Fitting an antibody to a charged site on a TUDOR domain protein

The site on this target, Hypervirulence associated protein TUDOR domain-containing protein, poses a problem of polar chemistry. Its strands and loops are rich in carboxylates, lysines and histidines, groups that water already solvates well. An antibody that covers them has to make up for the water it displaces. Every structure and binding effect described here is a computed prediction, and none has been measured.

The target sequence is: MSQQSQPELQEGEKVAWKFGAGKAVGHVDHKLTEPTKVGSRTYKASEENPKYLVQSDKSGGKAAHNPDKLEKLED

The starting antibody Fv is: VH: EVQLVESGAEVKKPGSSVKVSCKASGGSIDDYFVSWVRQAPGQGLEWMGGIIPLYGNTNYAQKFQGRVTITADRSTSTVYMELSGLRSEDTAVYYCARADLRRSSPSFDLWGRGTLVTVSS VL: QSVLTQPPSASGTPGQRVTISCSGSSSIISGRNIYWYQQLPGTAPKLLIYRNDKRPSGVPDRFSGSKSGTSASLAISGLRSEDEADYYCATSAIPGRPPVFGGGTKLTVL

Numbering runs sequentially along each chain. Antibody residues are marked VH or VL, and unmarked residues belong to the target. Each variant is compared with the baseline, the best design so far.

VH Ile52, in CDR-H2, packs against Asp57. What does a positive charge do here, in VH p.Ile52Arg?

Result: The ranking is essentially unchanged, and isoleucine stays. The arginine hydrogen-bonds to the backbone of Asp57 without forming a salt bridge. VH Asn57 loses its own bond to that backbone, so the gain may simply be cancelled.

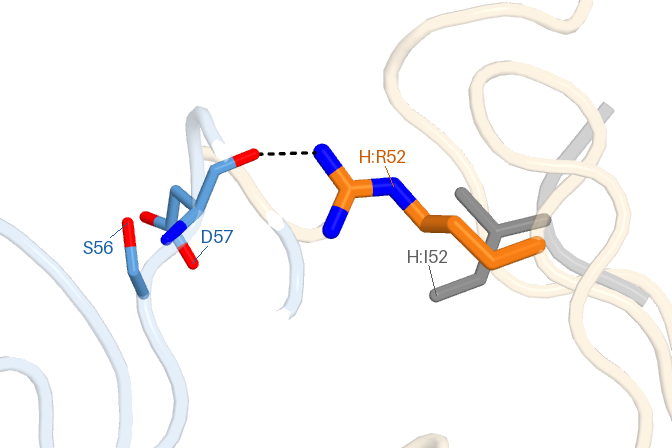
VH p.Ile52Arg is shown with Ser56 and Asp57, with the old side chain gray, the new one orange and target residues blue. The close-ups each come from a single predicted structure, whose polar contacts are dashed; some don't hold up in repeat predictions, and the text doesn't count them.

How does an aromatic ring fare in place of the same isoleucine against Asp57, in VH p.Ile52Tyr?

Result: This variant ranks lower. Tyrosine also packs on Asp57 and adds nothing new. The contacts leave the decline unexplained.

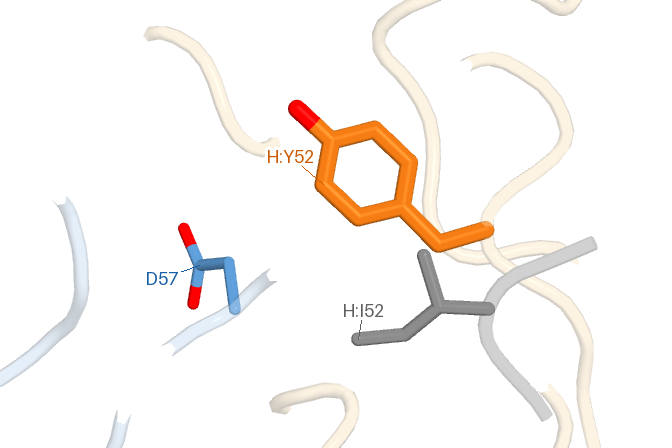
VH p.Ile52Tyr is shown with Asp57.

VL Arg32, in CDR-L1, lies against Glu11 and forms a salt bridge with it. What follows from VL p.Arg32Tyr?

Result: The predicted effect is positive, and the mutation enters the baseline. Tyrosine packs on both Glu11 and His30, while neighboring VL Gly31 and VL Asn33 gain hydrogen bonds to Glu11. Broader packing and a better-seated loop seem to outweigh the lost salt bridge.

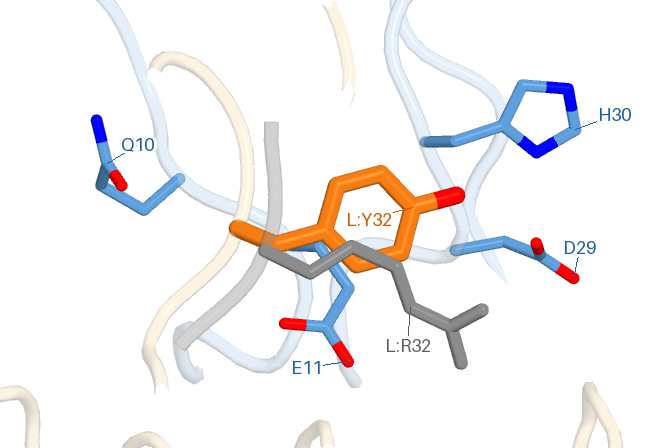
VL p.Arg32Tyr is shown with Gln10, Glu11, Asp29 and His30.

In CDR-H2, VH Asn57 hydrogen-bonds to the backbone of Asp57 and Lys58. Does VH p.Asn57Thr make a difference?

Result: The variant ranks about level and is set aside. Threonine keeps the bond to Asp57 and exchanges the one to Lys58 for packing on Ser59, apparently an even trade.

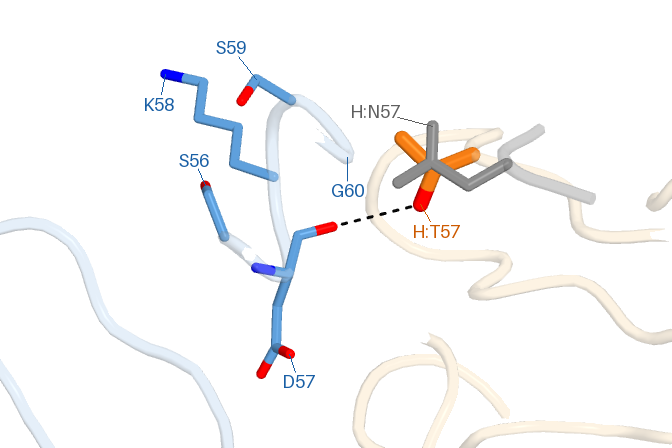
VH p.Asn57Thr is shown with the target stretch from Ser56 to Gly60.

What if VH p.Asn57Arg replaces that backbone-binding asparagine with a long, charged side chain?

Result: It is a better predicted binder and becomes the baseline. Arginine hydrogen-bonds to Gln55 and to the backbone of Ser56 and Asp57, and lies along Ser59 and Gly60. No salt bridge appears, so its advantage over the shorter residues probably comes from reach.

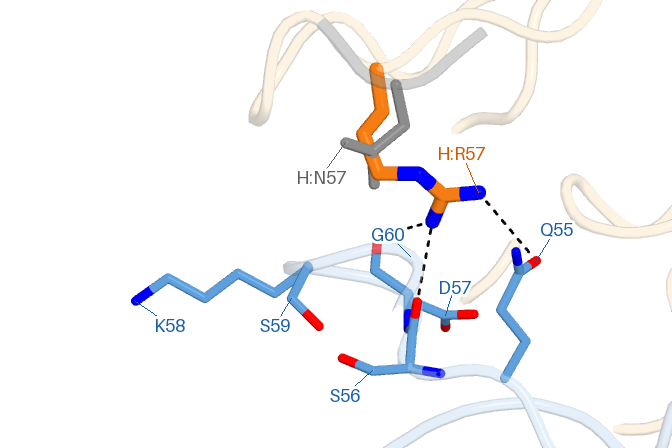
VH p.Asn57Arg is shown with the target stretch from Gln55 to Gly60.

VL Tyr32 now rests on Glu11 and His30. How does a small amide compare, in VL p.Tyr32Asn?

Result: The predicted effect is negative, so tyrosine remains. Asparagine touches Glu11 but misses His30, and VL Lys67 and VL Ser92 lose hydrogen bonds to Gln10 and Glu11, respectively. Arginine also missed His30, which suggests that spanning both residues is the ring's contribution.

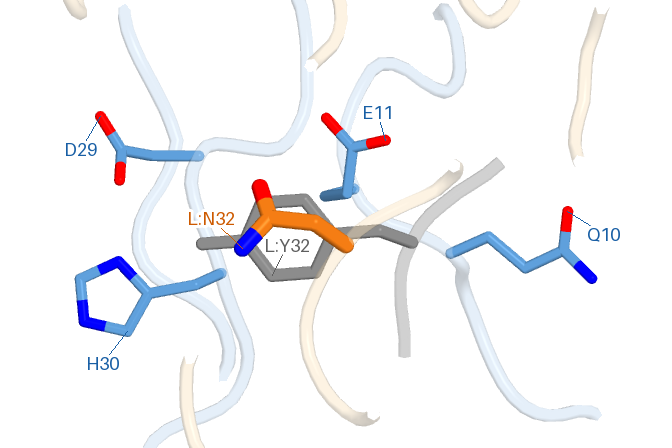
VL p.Tyr32Asn is shown with Gln10, Glu11, Asp29 and His30.

VH Leu101, in CDR-H3, packs on His27. What comes of enlarging it with VH p.Leu101Tyr?

Result: The ranking hardly moves, and the baseline stands. Tyrosine packs on Asp57 instead, while its backbone hydrogen-bonds to His27. These contacts appear to be worth about as much as the old one.

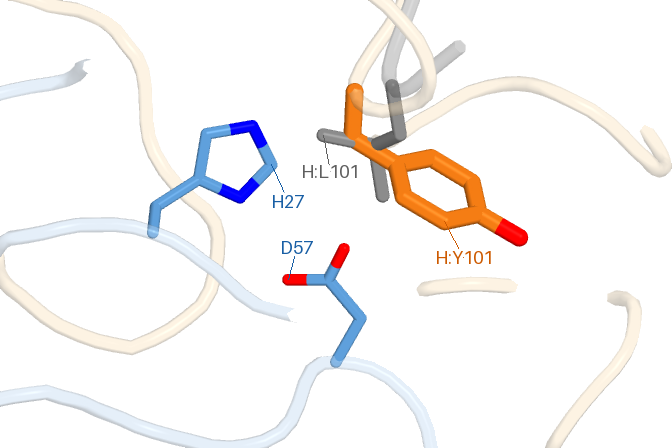
VH p.Leu101Tyr is shown with His27 and Asp57.

And if the leucine on His27 gives way to a polar residue of similar size, in VH p.Leu101Asn?

Result: This variant ranks higher and is carried forward. The asparagine side chain hydrogen-bonds to Asp57, and its backbone to Lys14. Giving the carboxylate a polar partner plausibly suits it better than covering it with a ring. The gain comes even though VH Asp31 now sits near the like-charged Asp57.

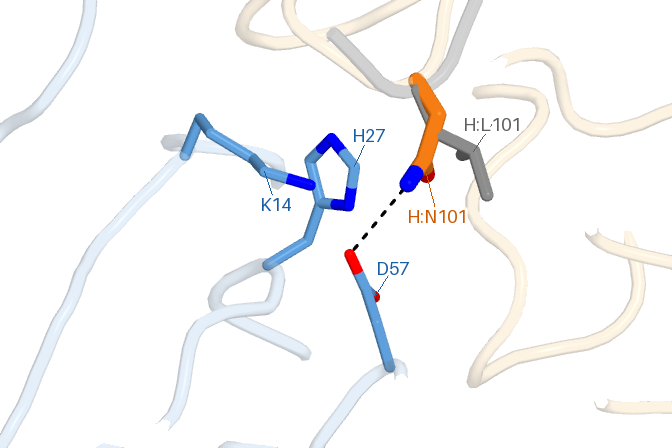
VH p.Leu101Asn is shown with Lys14, His27 and Asp57.

VL Ser92, in CDR-L3, hydrogen-bonds to Glu11. What happens when VL p.Ser92Tyr puts the hydroxyl on a ring?

Result: The variant is a far poorer predicted binder. Tyrosine makes no lasting contact with the target, and VH Ser105 and VL Gly96 lose hydrogen bonds to Glu11 and Gln55, respectively. The ring is probably too bulky to place its hydroxyl where serine does.

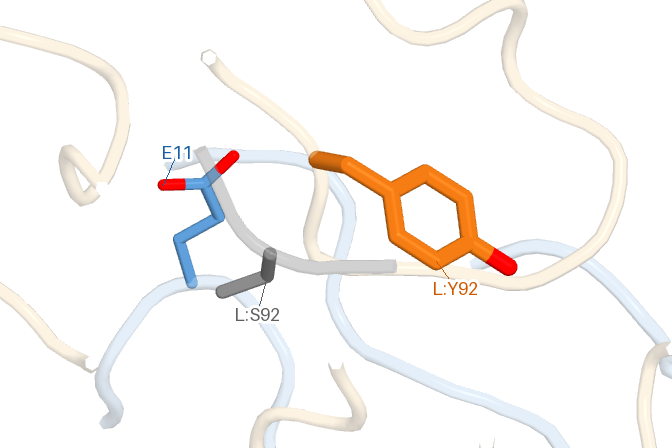
VL p.Ser92Tyr is shown with Glu11.

How does VL p.Ser92Arg fare, replacing the serine's hydrogen bond to Glu11 with an opposite charge?

Result: It ranks lower, and serine stays. Arginine does pack on Glu11 and form a salt bridge, but VL Asn33 loses hydrogen bonds to that glutamate and VH Pro106 leaves His27. Both larger residues tried here seem to disturb their neighbors.

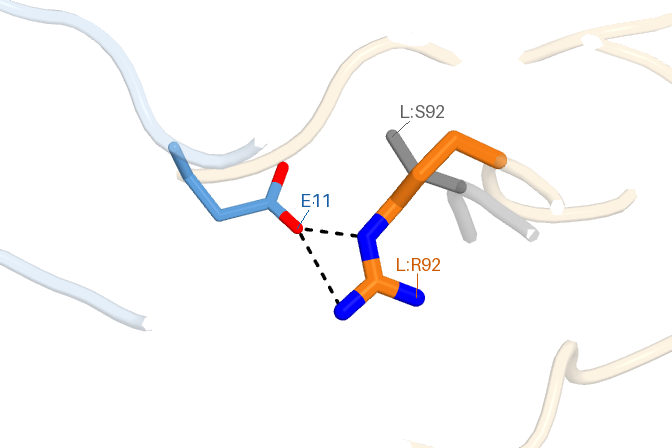
VL p.Ser92Arg is shown with Glu11.

VL Arg97, also in CDR-L3, packs on and forms salt bridges with Glu11 and Asp29, and hydrogen-bonds to the Asp29 backbone. What does VL p.Arg97Lys do, keeping the charge?

Result: The predicted effect is negative. Lysine preserves the Asp29 contacts but lets go of Glu11. Arginine's broad guanidinium group can likely span the two acids in a way that a single amino group cannot.

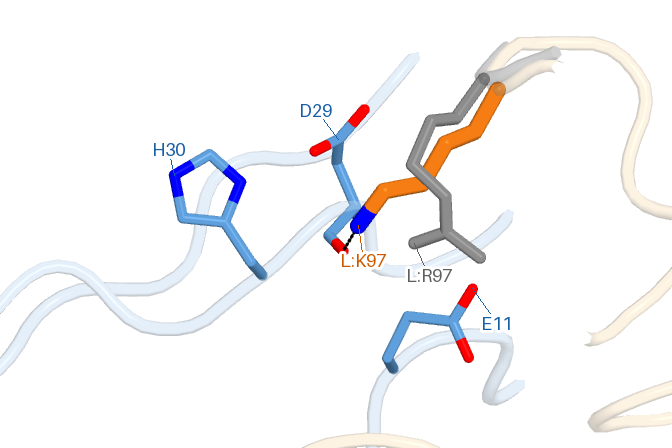
VL p.Arg97Lys is shown with Glu11, Asp29 and His30.

VH Arg102, in CDR-H3, only grazes Lys14. What is the effect of reversing its charge with VH p.Arg102Glu?

Result: The variant ranks below the baseline. Glutamate merely brushes Glu74, while VH Asn101 loses its bond to Asp57 and VH Arg103 its backbone bond to His27. Added negative charge near an acidic surface may unsettle the loop, even from a position with little direct contact.

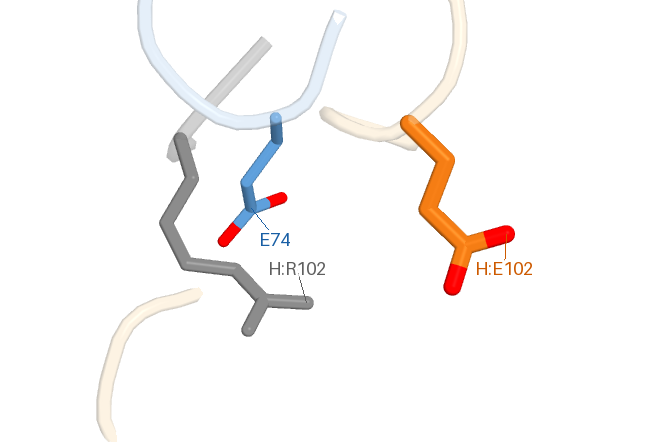
VH p.Arg102Glu is shown with Glu74.

VH Tyr55, in CDR-H2, lies across Asp57 and Lys58. How does a flexible amide serve there, in VH p.Tyr55Gln?

Result: The predicted effect is strongly negative. Glutamine still touches Lys58 and hydrogen-bonds to the Asp57 backbone, but neither it nor VH Ile52 now packs on Asp57. VH Asn101 also loses its bond to Lys14. The ring probably provides a broad support that a hydrogen bond cannot replace.

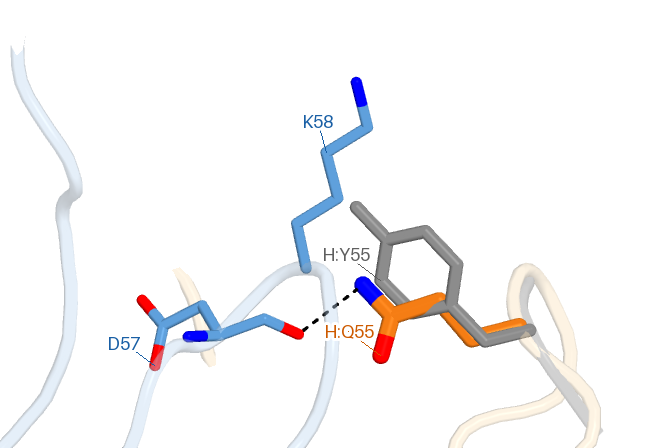
VH p.Tyr55Gln is shown with Asp57 and Lys58.

VL Arg97 still links Glu11 and Asp29. What does a short, neutral residue make of this position, in VL p.Arg97Asn?

Result: This is a poorer predicted binder. Asparagine only packs on Asp29, with no salt bridge or backbone bond. Taken with the lysine variant, this suggests that the position needs both positive charge and arginine's shape.

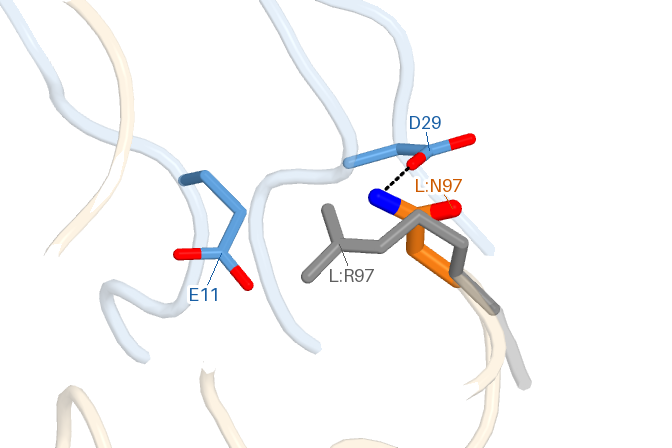
VL p.Arg97Asn is shown with Glu11 and Asp29.

VH Asn101 bonds to Asp57 through its side chain and to Lys14 through its backbone. What happens with no side chain, in VH p.Asn101Gly?

Result: The variant ranks far lower. Glycine holds no stable contact with the target, and VH Ser105 and VL Asn33 each lose a bond to Glu11. Leucine and tyrosine also lacked the hydrogen bond to Asp57, so added flexibility in CDR-H3 may be part of the cost.

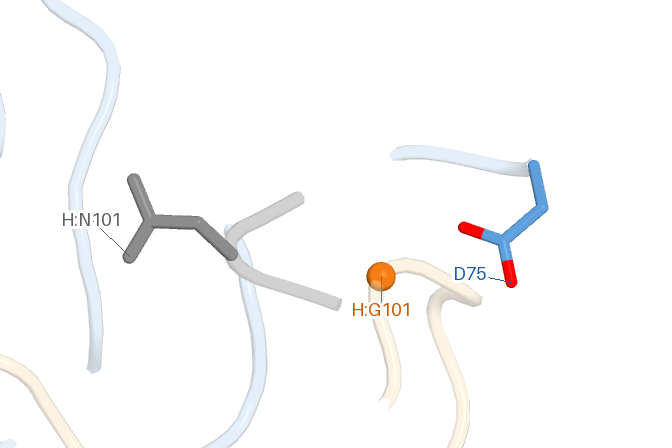
VH p.Asn101Gly is shown with Asp75.

The best design combines VL p.Arg32Tyr, VH p.Asn57Arg and VH p.Leu101Asn. It ranks far above the start, and its interface is predicted with confidence.

Its sequence is: VH: EVQLVESGAEVKKPGSSVKVSCKASGGSIDDYFVSWVRQAPGQGLEWMGGIIPLYGRTNYAQKFQGRVTITADRSTSTVYMELSGLRSEDTAVYYCARADNRRSSPSFDLWGRGTLVTVSS VL: QSVLTQPPSASGTPGQRVTISCSGSSSIISGYNIYWYQQLPGTAPKLLIYRNDKRPSGVPDRFSGSKSGTSASLAISGLRSEDEADYYCATSAIPGRPPVFGGGTKLTVL

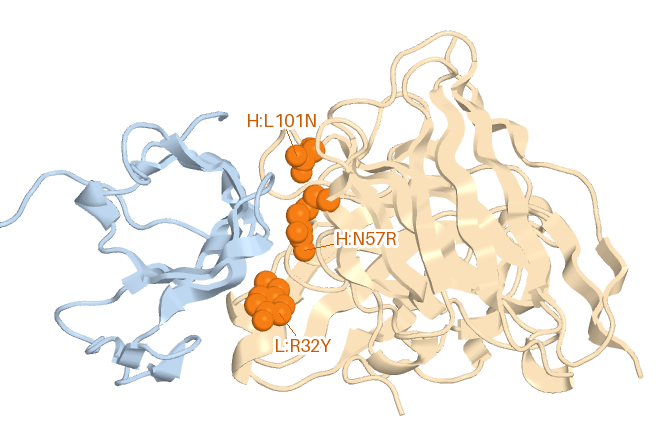
The final complex is shown with the target pale blue, the antibody pale orange and the side chains that differ from the start as orange spheres.

The predictions favor a binder that grips the target around Glu11 and Asp57. At Glu11, they favor an aromatic ring at VL 32 that also covers His30, a small hydrogen-bonding serine at VL 92, and an arginine at VL 97 that also pairs with Asp29. VL Asn33 and VH Ser105 add hydrogen bonds there.

At Asp57, they favor packing by VH Ile52 and VH Tyr55, a compact hydrogen-bond donor at VH 101, and a long arginine at VH 57, which in the final model packs along Asp57, Ser59 and Gly60. Between these patches, CDR-H3 lies against Gly12 to Lys14 and His27.

The models count against bulk at VL 92, tyrosine at VH 52, glycine at VH 101 and an acid at VH 102, and against giving up either tyrosine ring or VL Arg97. Although the site is acidic, a salt bridge alone does not ensure better predicted binding: the side chain must also fit among its neighbors.